The target was the nicotinamide-nucleotide amidohydrolase PncC from Actinomycetes, possibly a single domain of it. The site combined a stretch of β-strand with neighbouring helices, and the binder was a 125-residue nanobody.

Target sequence: MSDASALLDLLRERGWTVAVAESLTGGQVASALVDVPGASAVMRGGVVAYATDVKRDVLGVDAALLAAEGAVHPEVARQMAAGVAALLGADVGIATTGVAGPDPQDGKDVGTVCIAVRTPVGEVVQTFHIDGDRAAIRSATTARALSETLLAL

Starting nanobody: DVQLVESGGGLVQPGGSLRLSCAASGRTFSIHLMGWFRQAPGKAREFVVAINRVGYTLDAVSLEGRFTISRDNAKNTVYLQINSLRPEDTAVYYCASVTSLDYTYDDELSRFDYWGQGTLVTVSS

Computed backbone of the complex, before any changes:
Amino acid sequence: MSDASALLDLLRERGWTVAVAESLTGGQVASALVDVPGASAVMRGGVVAYATDVKRDVLGVDAALLAAEGAVHPEVARQMAAGVAALLGADVGIATTGVAGPDPQDGKDVGTVCIAVRTPVGEVVQTFHIDGDRAAIRSATTARALSETLLAL
Amino acid sequence: DVQLVESGGGLVQPGGSLRLSCAASGRTFSIHLMGWFRQAPGKAREFVVAINRVGYTLDAVSLEGRFTISRDNAKNTVYLQINSLRPEDTAVYYCASVTSLDYTYDDELSRFDYWGQGTLVTVSS
Repeated sequence: MSDASALLDLLRERGWTVAVAESLTGGQVASALVDVPGASAVMRGGVVAYATDVKRDVLGVDAALLAAEGAVHPEVARQMAAGVAALLGADVGIATTGVAGPDPQDGKDVGTVCIAVRTPVGEVVQTFHIDGDRAAIRSATTARALSETLLAL
Repeated sequence: DVQLVESGGGLVQPGGSLRLSCAASGRTFSIHLMGWFRQAPGKAREFVVAINRVGYTLDAVSLEGRFTISRDNAKNTVYLQINSLRPEDTAVYYCASVTSLDYTYDDELSRFDYWGQGTLVTVSS
């Protein structure tokens, strides 16, 4: 059973819905969830908030925070997760933001990623480094977003 | 208000197996995640494996599946099965738990808020 399938099963058991906010992963988290038959019972949708102003204007990420820290920061991820859950009326929000490369961004090294999970019972935010090329960083971040959400349930 | 007690460490030969135990007591209903870390002499404490309340497990990719966590909810105990032991597995093994539902961390170590005293595993070289 894939992590995506297991996550959707647990969400059904809890009566919770999920929404995703993605930057560097570009829709891969949403795609992994939608790939599972029956996802429509719990999956609300998602926002690919790739540009910094989209994080502010669509997801409500604080402008001063973005100006001070850039788009790759644990508090930005936390606000993205909360923002997408509120926007789409979901119980659970999952957010990804990070530097997939090939160049560093806003003083952050390639492979720096932040994942946030918001649930009705708490919020978990993680920053870590992933080695690899752009595709490997995006793919590993996608897998980790799913596993971190499962751990938070 | 959570206490964790590890047991099962000892001296083993390469290729052998060990099963470590971690018994939790106190406010065990507040535990969301339990896991194992290890610290080899002169090295930083590193993540091995964790298990949540519903049995989902996350393991460190570098350990290649030789370490298996399981749990006995009736005893509030988790186990670490270590197979195909190698000299580099020599370390103090620590049990840890997560009881906070609202945290920010930048590595696995900072996620865990309660820790056991550790149990030594020595693999003869």

Numbering is sequential along each chain and follows no antibody scheme. The nanobody's CDR3 paired with the target strand from Glu123 to Thr127, while CDR2 lay against the helices around Leu10, Leu150 and Leu151. All structures and effects were computed predictions, and none was confirmed by experiment.

## Asparagine 52 to isoleucine

In CDR2, Asn52 hydrogen-bonded to the backbone of target Leu150. With isoleucine there, the mutant ranked below the baseline, then the starting design, as a predicted binder. Ile52 touched target Leu151, but the hydrogen bond was gone, as was binder Leu101's contact with target Val121. The added packing probably could not repay those losses.

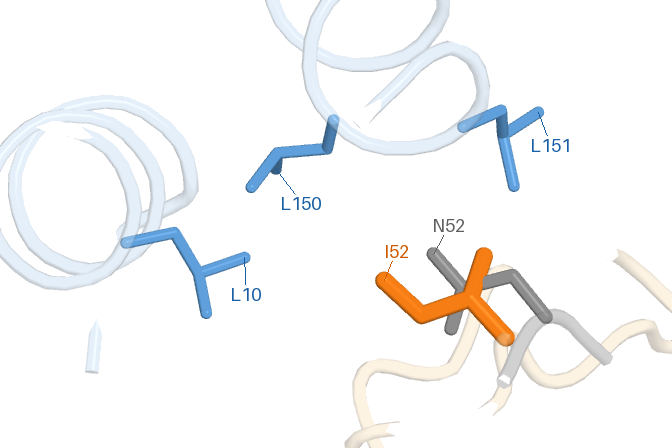
Asparagine 52 to isoleucine, with the old side chain gray, the new one orange, and target Leu10, Leu150 and Leu151 blue. Here and below, any dashes link polar atoms that lie close in one sampled model; some don't hold up in repeat predictions, and the text doesn't count them.

## Tyrosine 105 to glutamate

Tyr105 in CDR3 lay against target Val124 and Gln126, hydrogen-bonded to Gln126 and Glu148, and paired its backbone with Val125 and Thr127. Glutamate appeared highly detrimental to modelled binding. The nanobody could no longer be placed reliably, plausibly because a ring had given way to a negative charge near Glu148.

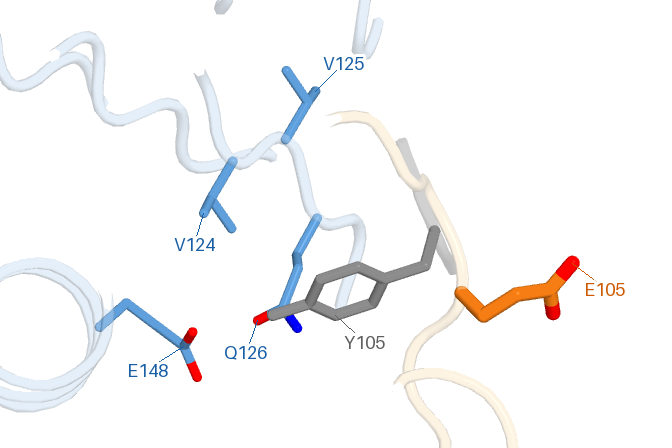
Tyrosine 105 to glutamate, with target Val124, Val125, Gln126 and Glu148.

## Tyrosine 56 to glutamate

Tyr56 in CDR2 hydrogen-bonded to target Asp3 and nestled against it, Ser147, Leu150 and Leu151. Predicted binding with glutamate was severely impaired. No dependable arrangement of the complex emerged. Glutamate likely gave up the ring's broad packing and repelled Asp3.

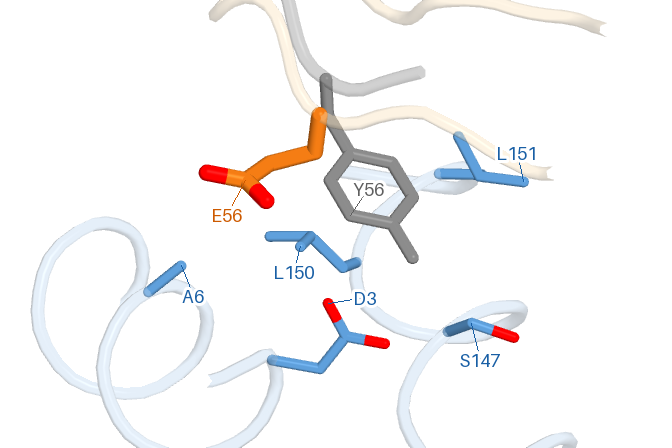
Tyrosine 56 to glutamate, with target Asp3, Ser147, Leu150 and Leu151.

## Arginine 111 to leucine

Arg111 in CDR3 formed a salt bridge with target Glu148, while sitting near the like-charged Arg144. In the leucine mutant, the binder's computed hold was much weaker. Its position became uncertain, suggesting that the salt bridge outweighed any repulsion from Arg144.

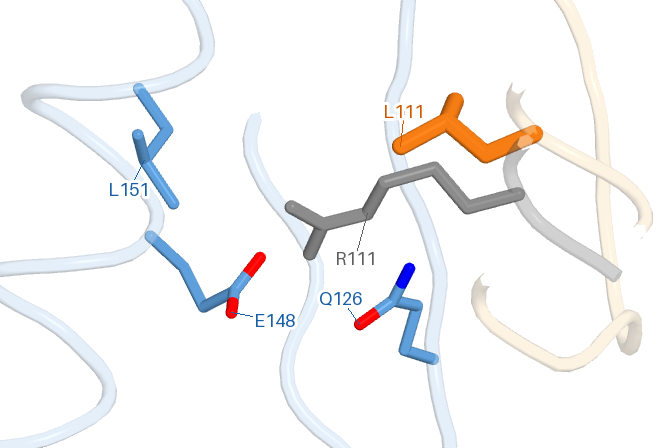
Arginine 111 to leucine, with target Gln126, Glu148 and Leu151.

## Aspartate 106 to serine

Asp106 in CDR3 only grazed target Thr127. Expected affinity after the change to serine stood about level with the baseline's, and aspartate was retained. Serine made equally marginal contact, so neither side chain seemed to contribute much.

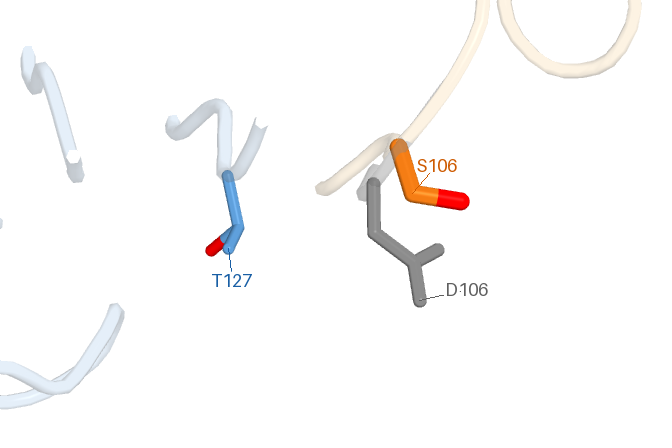
Aspartate 106 to serine, beside target Thr127.

## Leucine 58 to tyrosine

Leu58 in CDR2 rested on target Leu151. With tyrosine, the mutant was predicted to rank below the baseline. Tyr58 still touched Leu151, and binder Leu33 now did too, so the contacts did not explain the decline.

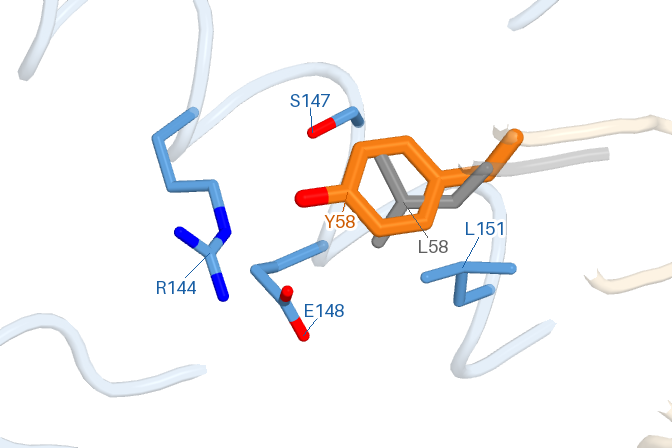
Leucine 58 to tyrosine, with target Arg144, Ser147, Glu148 and Leu151.

## Leucine 101 to threonine

Leu101 in CDR3 leaned on target Val121 and paired its backbone with Glu123. Threonine appeared beneficial to predicted binding and entered the baseline. It kept the pairing and traded the packing for a hydrogen bond to Val121's backbone. A small polar residue probably suited the available backbone of this target loop.

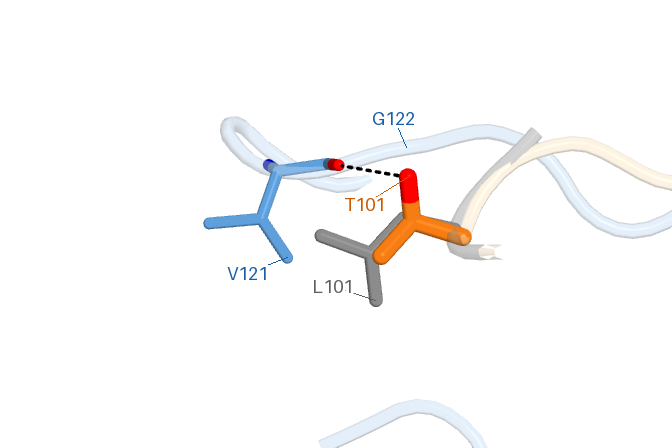
Leucine 101 to threonine, with target Val121 and Gly122.

## Tyrosine 56 to valine

The binder's Tyr56 spanned target Asp3, Ser147, Leu150 and Leu151. With valine, modelled binding was greatly impaired. Only the Leu150 contact survived, suggesting that a hydrophobic side chain was insufficient without tyrosine's reach and hydrogen bond.

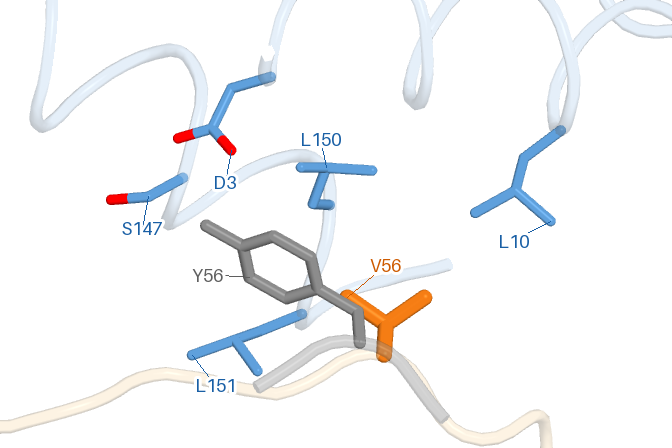
Tyrosine 56 to valine, with target Asp3, Leu10, Ser147, Leu150 and Leu151.

## Valine 54 to asparagine

Val54 in CDR2 touched target Leu10. In the asparagine mutant, the predicted hold was essentially unchanged, and valine stayed. Asn54 hydrogen-bonded to the backbone of target Leu153, and binder Asn52 gained a bond to that of Leu151. These may have just offset the lost hydrophobic contact.

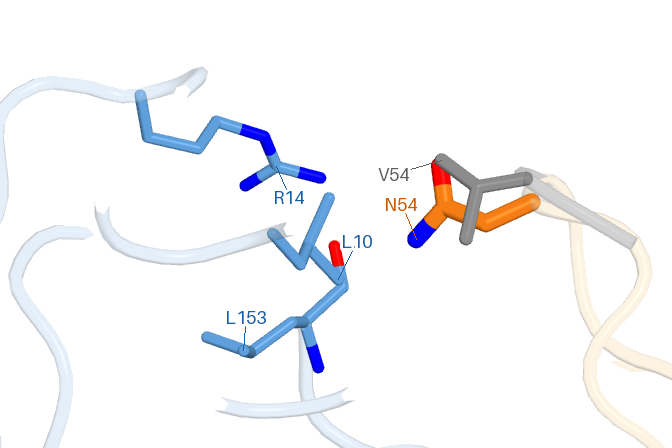
Valine 54 to asparagine, with target Leu10, Arg14 and Leu153.

## Tyrosine 103 to arginine

Tyr103 in CDR3 paired its backbone with target Glu123 and Val125 and covered Val124. Computed affinity after the change to arginine stood below the baseline's. The backbone bonds persisted but the Val124 contact vanished, implying that the ring added something to the strand pairing.

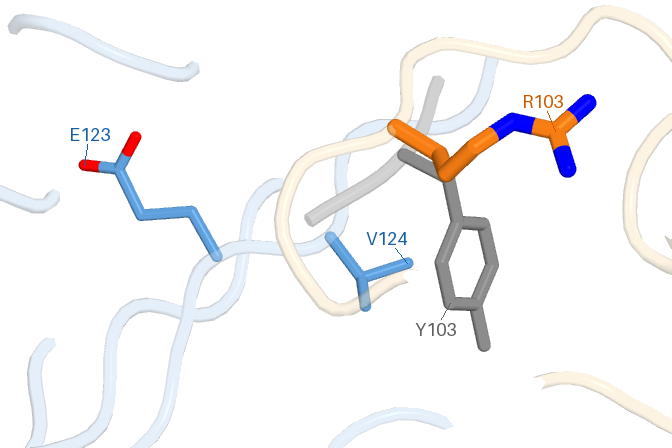
Tyrosine 103 to arginine, with target Glu123 and Val124.

## Threonine 104 to isoleucine

Thr104 in CDR3 sat against target Val125. With isoleucine, the mutant ranked below the baseline in predicted binding. Ile104 reached target Arg78 as well as Val125, and binder Asp102 no longer lay near the like charge of target Glu123. However, binder Tyr105 lost its packing and hydrogen bond with target Gln126, so the larger residue may have unsettled its neighbours.

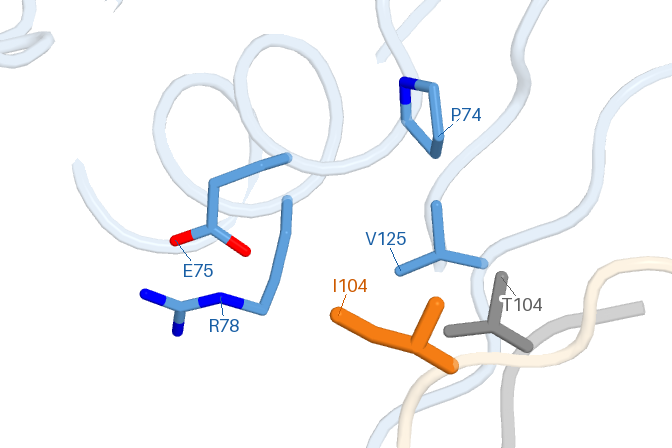
Threonine 104 to isoleucine, with target Pro74, Glu75, Arg78 and Val125.

## Threonine 104 to valine

This change put a methyl in place of the hydroxyl of binder Thr104, next to target Val125. It appeared strongly detrimental to computed binding. Val104 kept that contact and added target Pro74. Both replacements removed the hydroxyl, which may have helped shape or solvate the loop, but the contacts did not explain valine's larger penalty.

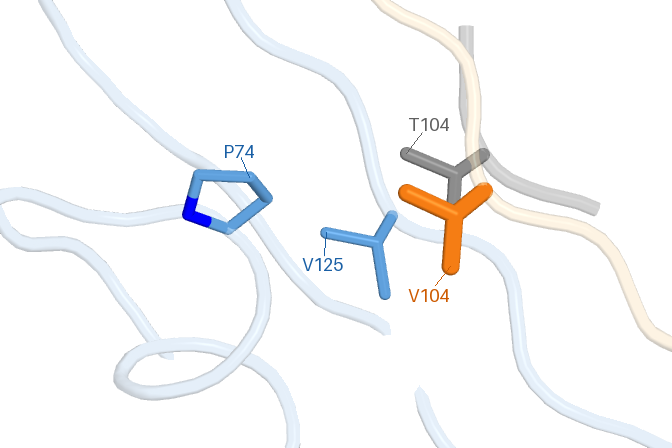
Threonine 104 to valine, with target Pro74 and Val125.

## Aspartate 102 to asparagine

In the baseline, Asp102 of CDR3 hydrogen-bonded to the backbone of target Glu123, close to that residue's negative charge. Predicted binding with asparagine was improved, and the change was carried forward alongside Thr101. Asn102 kept the bond and settled against target Gly122. The neutral amide probably relieved repulsion while preserving the shape.

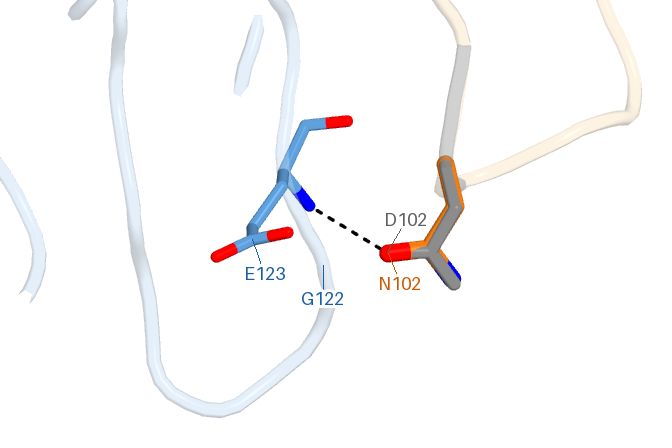
Aspartate 102 to asparagine, with target Gly122 and Glu123.

## Tyrosine 105 to phenylalanine

The binder's Tyr105 still contacted target Val124 and Gln126, with hydrogen bonds to Gln126 and Glu148. In the phenylalanine mutant, the modelled hold was much stronger, and this became the baseline. Phe105 gave up those two bonds, kept its backbone pairing and lay against target Val124, Val125 and Gln126. Taken with the glutamate mutant, this suggested that the ring mattered most. The hydroxyl may have constrained its fit, or cost more to strip of water than its bonds returned.

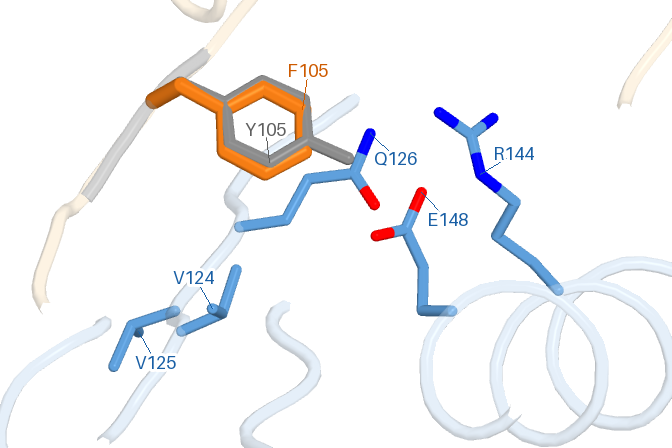
Tyrosine 105 to phenylalanine, with target Val124, Val125, Gln126 and Glu148.

## Tyrosine 56 to arginine

The binder's Tyr56 linked target Asp3 with the helix bearing Ser147, Leu150 and Leu151. Expected affinity with arginine stood below the baseline's. Arg56 formed a salt bridge with Asp3 but retained only Leu150 on that helix. The complementary charge likely repaid part of the lost packing, consistent with a milder decline than for glutamate or valine.

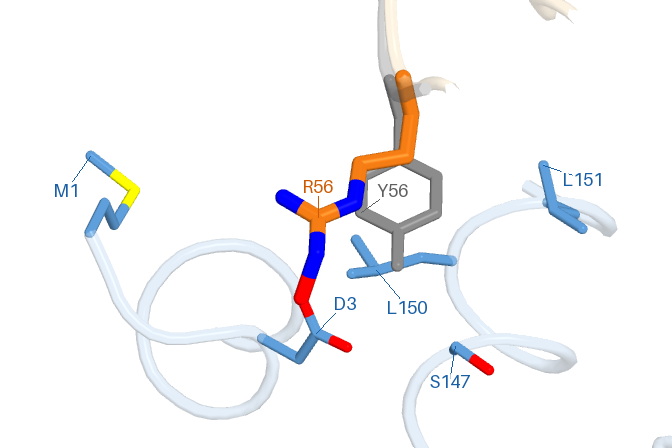
Tyrosine 56 to arginine, with target Asp3, Ser147, Leu150 and Leu151.

## Arginine 111 to tyrosine

The binder's Arg111 remained paired with target Glu148, near Arg144. With tyrosine, the mutant ranked far below the baseline as a predicted binder. As with leucine, no trustworthy binding mode was found, so bulk apparently could not replace the positive charge.

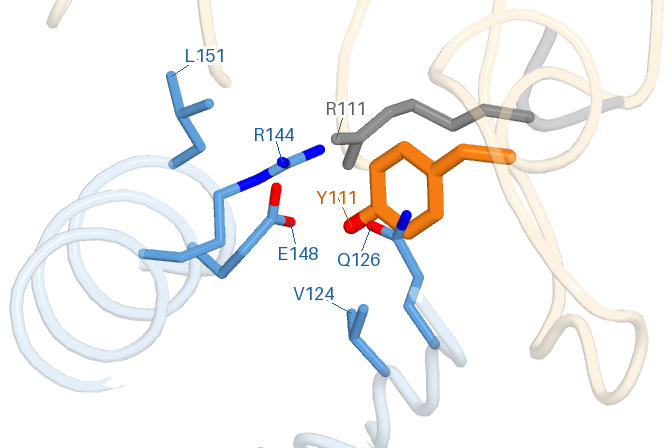
Arginine 111 to tyrosine, with target Gln126, Arg144, Glu148 and Leu151.

## The resulting design

The best design carried three CDR3 changes: leucine 101 to threonine, aspartate 102 to asparagine and tyrosine 105 to phenylalanine. Its predicted binding was far better than the starting nanobody's, and its interface was modelled with confidence.

Final sequence: DVQLVESGGGLVQPGGSLRLSCAASGRTFSIHLMGWFRQAPGKAREFVVAINRVGYTLDAVSLEGRFTISRDNAKNTVYLQINSLRPEDTAVYYCASVTSTNYTFDDELSRFDYWGQGTLVTVSS

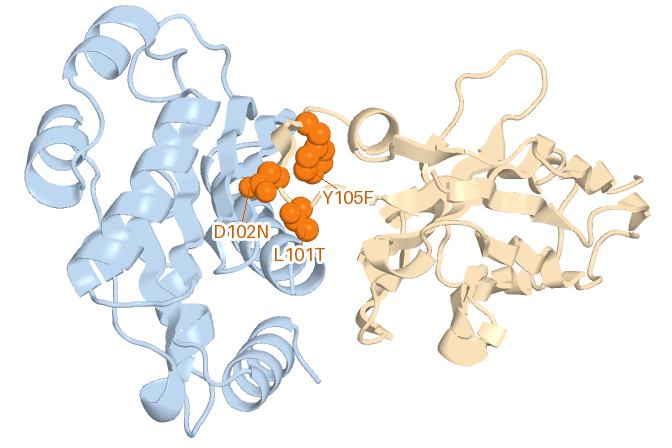
The whole final complex, with the target pale blue, the binder pale orange and the changed side chains as orange spheres.

## What this target wanted from a binder

The predictions favored a CDR3 whose backbone at 101, 103 and 105 paired with the target strand. Along it, they preferred small, neutral polar residues at 101 and 102, tyrosine at 103, threonine at 104 and phenylalanine at 105, with both rings on target Val124. Against the helices, they favored binder Arg111 opposite target Glu148 and binder Tyr56 reaching from target Asp3 to Leu151, supported by the binder's Asn52 and Leu58. Binder positions 54 and 106 each tolerated the one polar replacement tried.

The predictions argued most strongly against glutamate at binder positions 56 or 105, valine at 56 or 104, and uncharged replacements for Arg111. Isoleucine at 52 or 104, tyrosine at 58 and arginine at 56 or 103 were also disfavored, even where they made a new contact.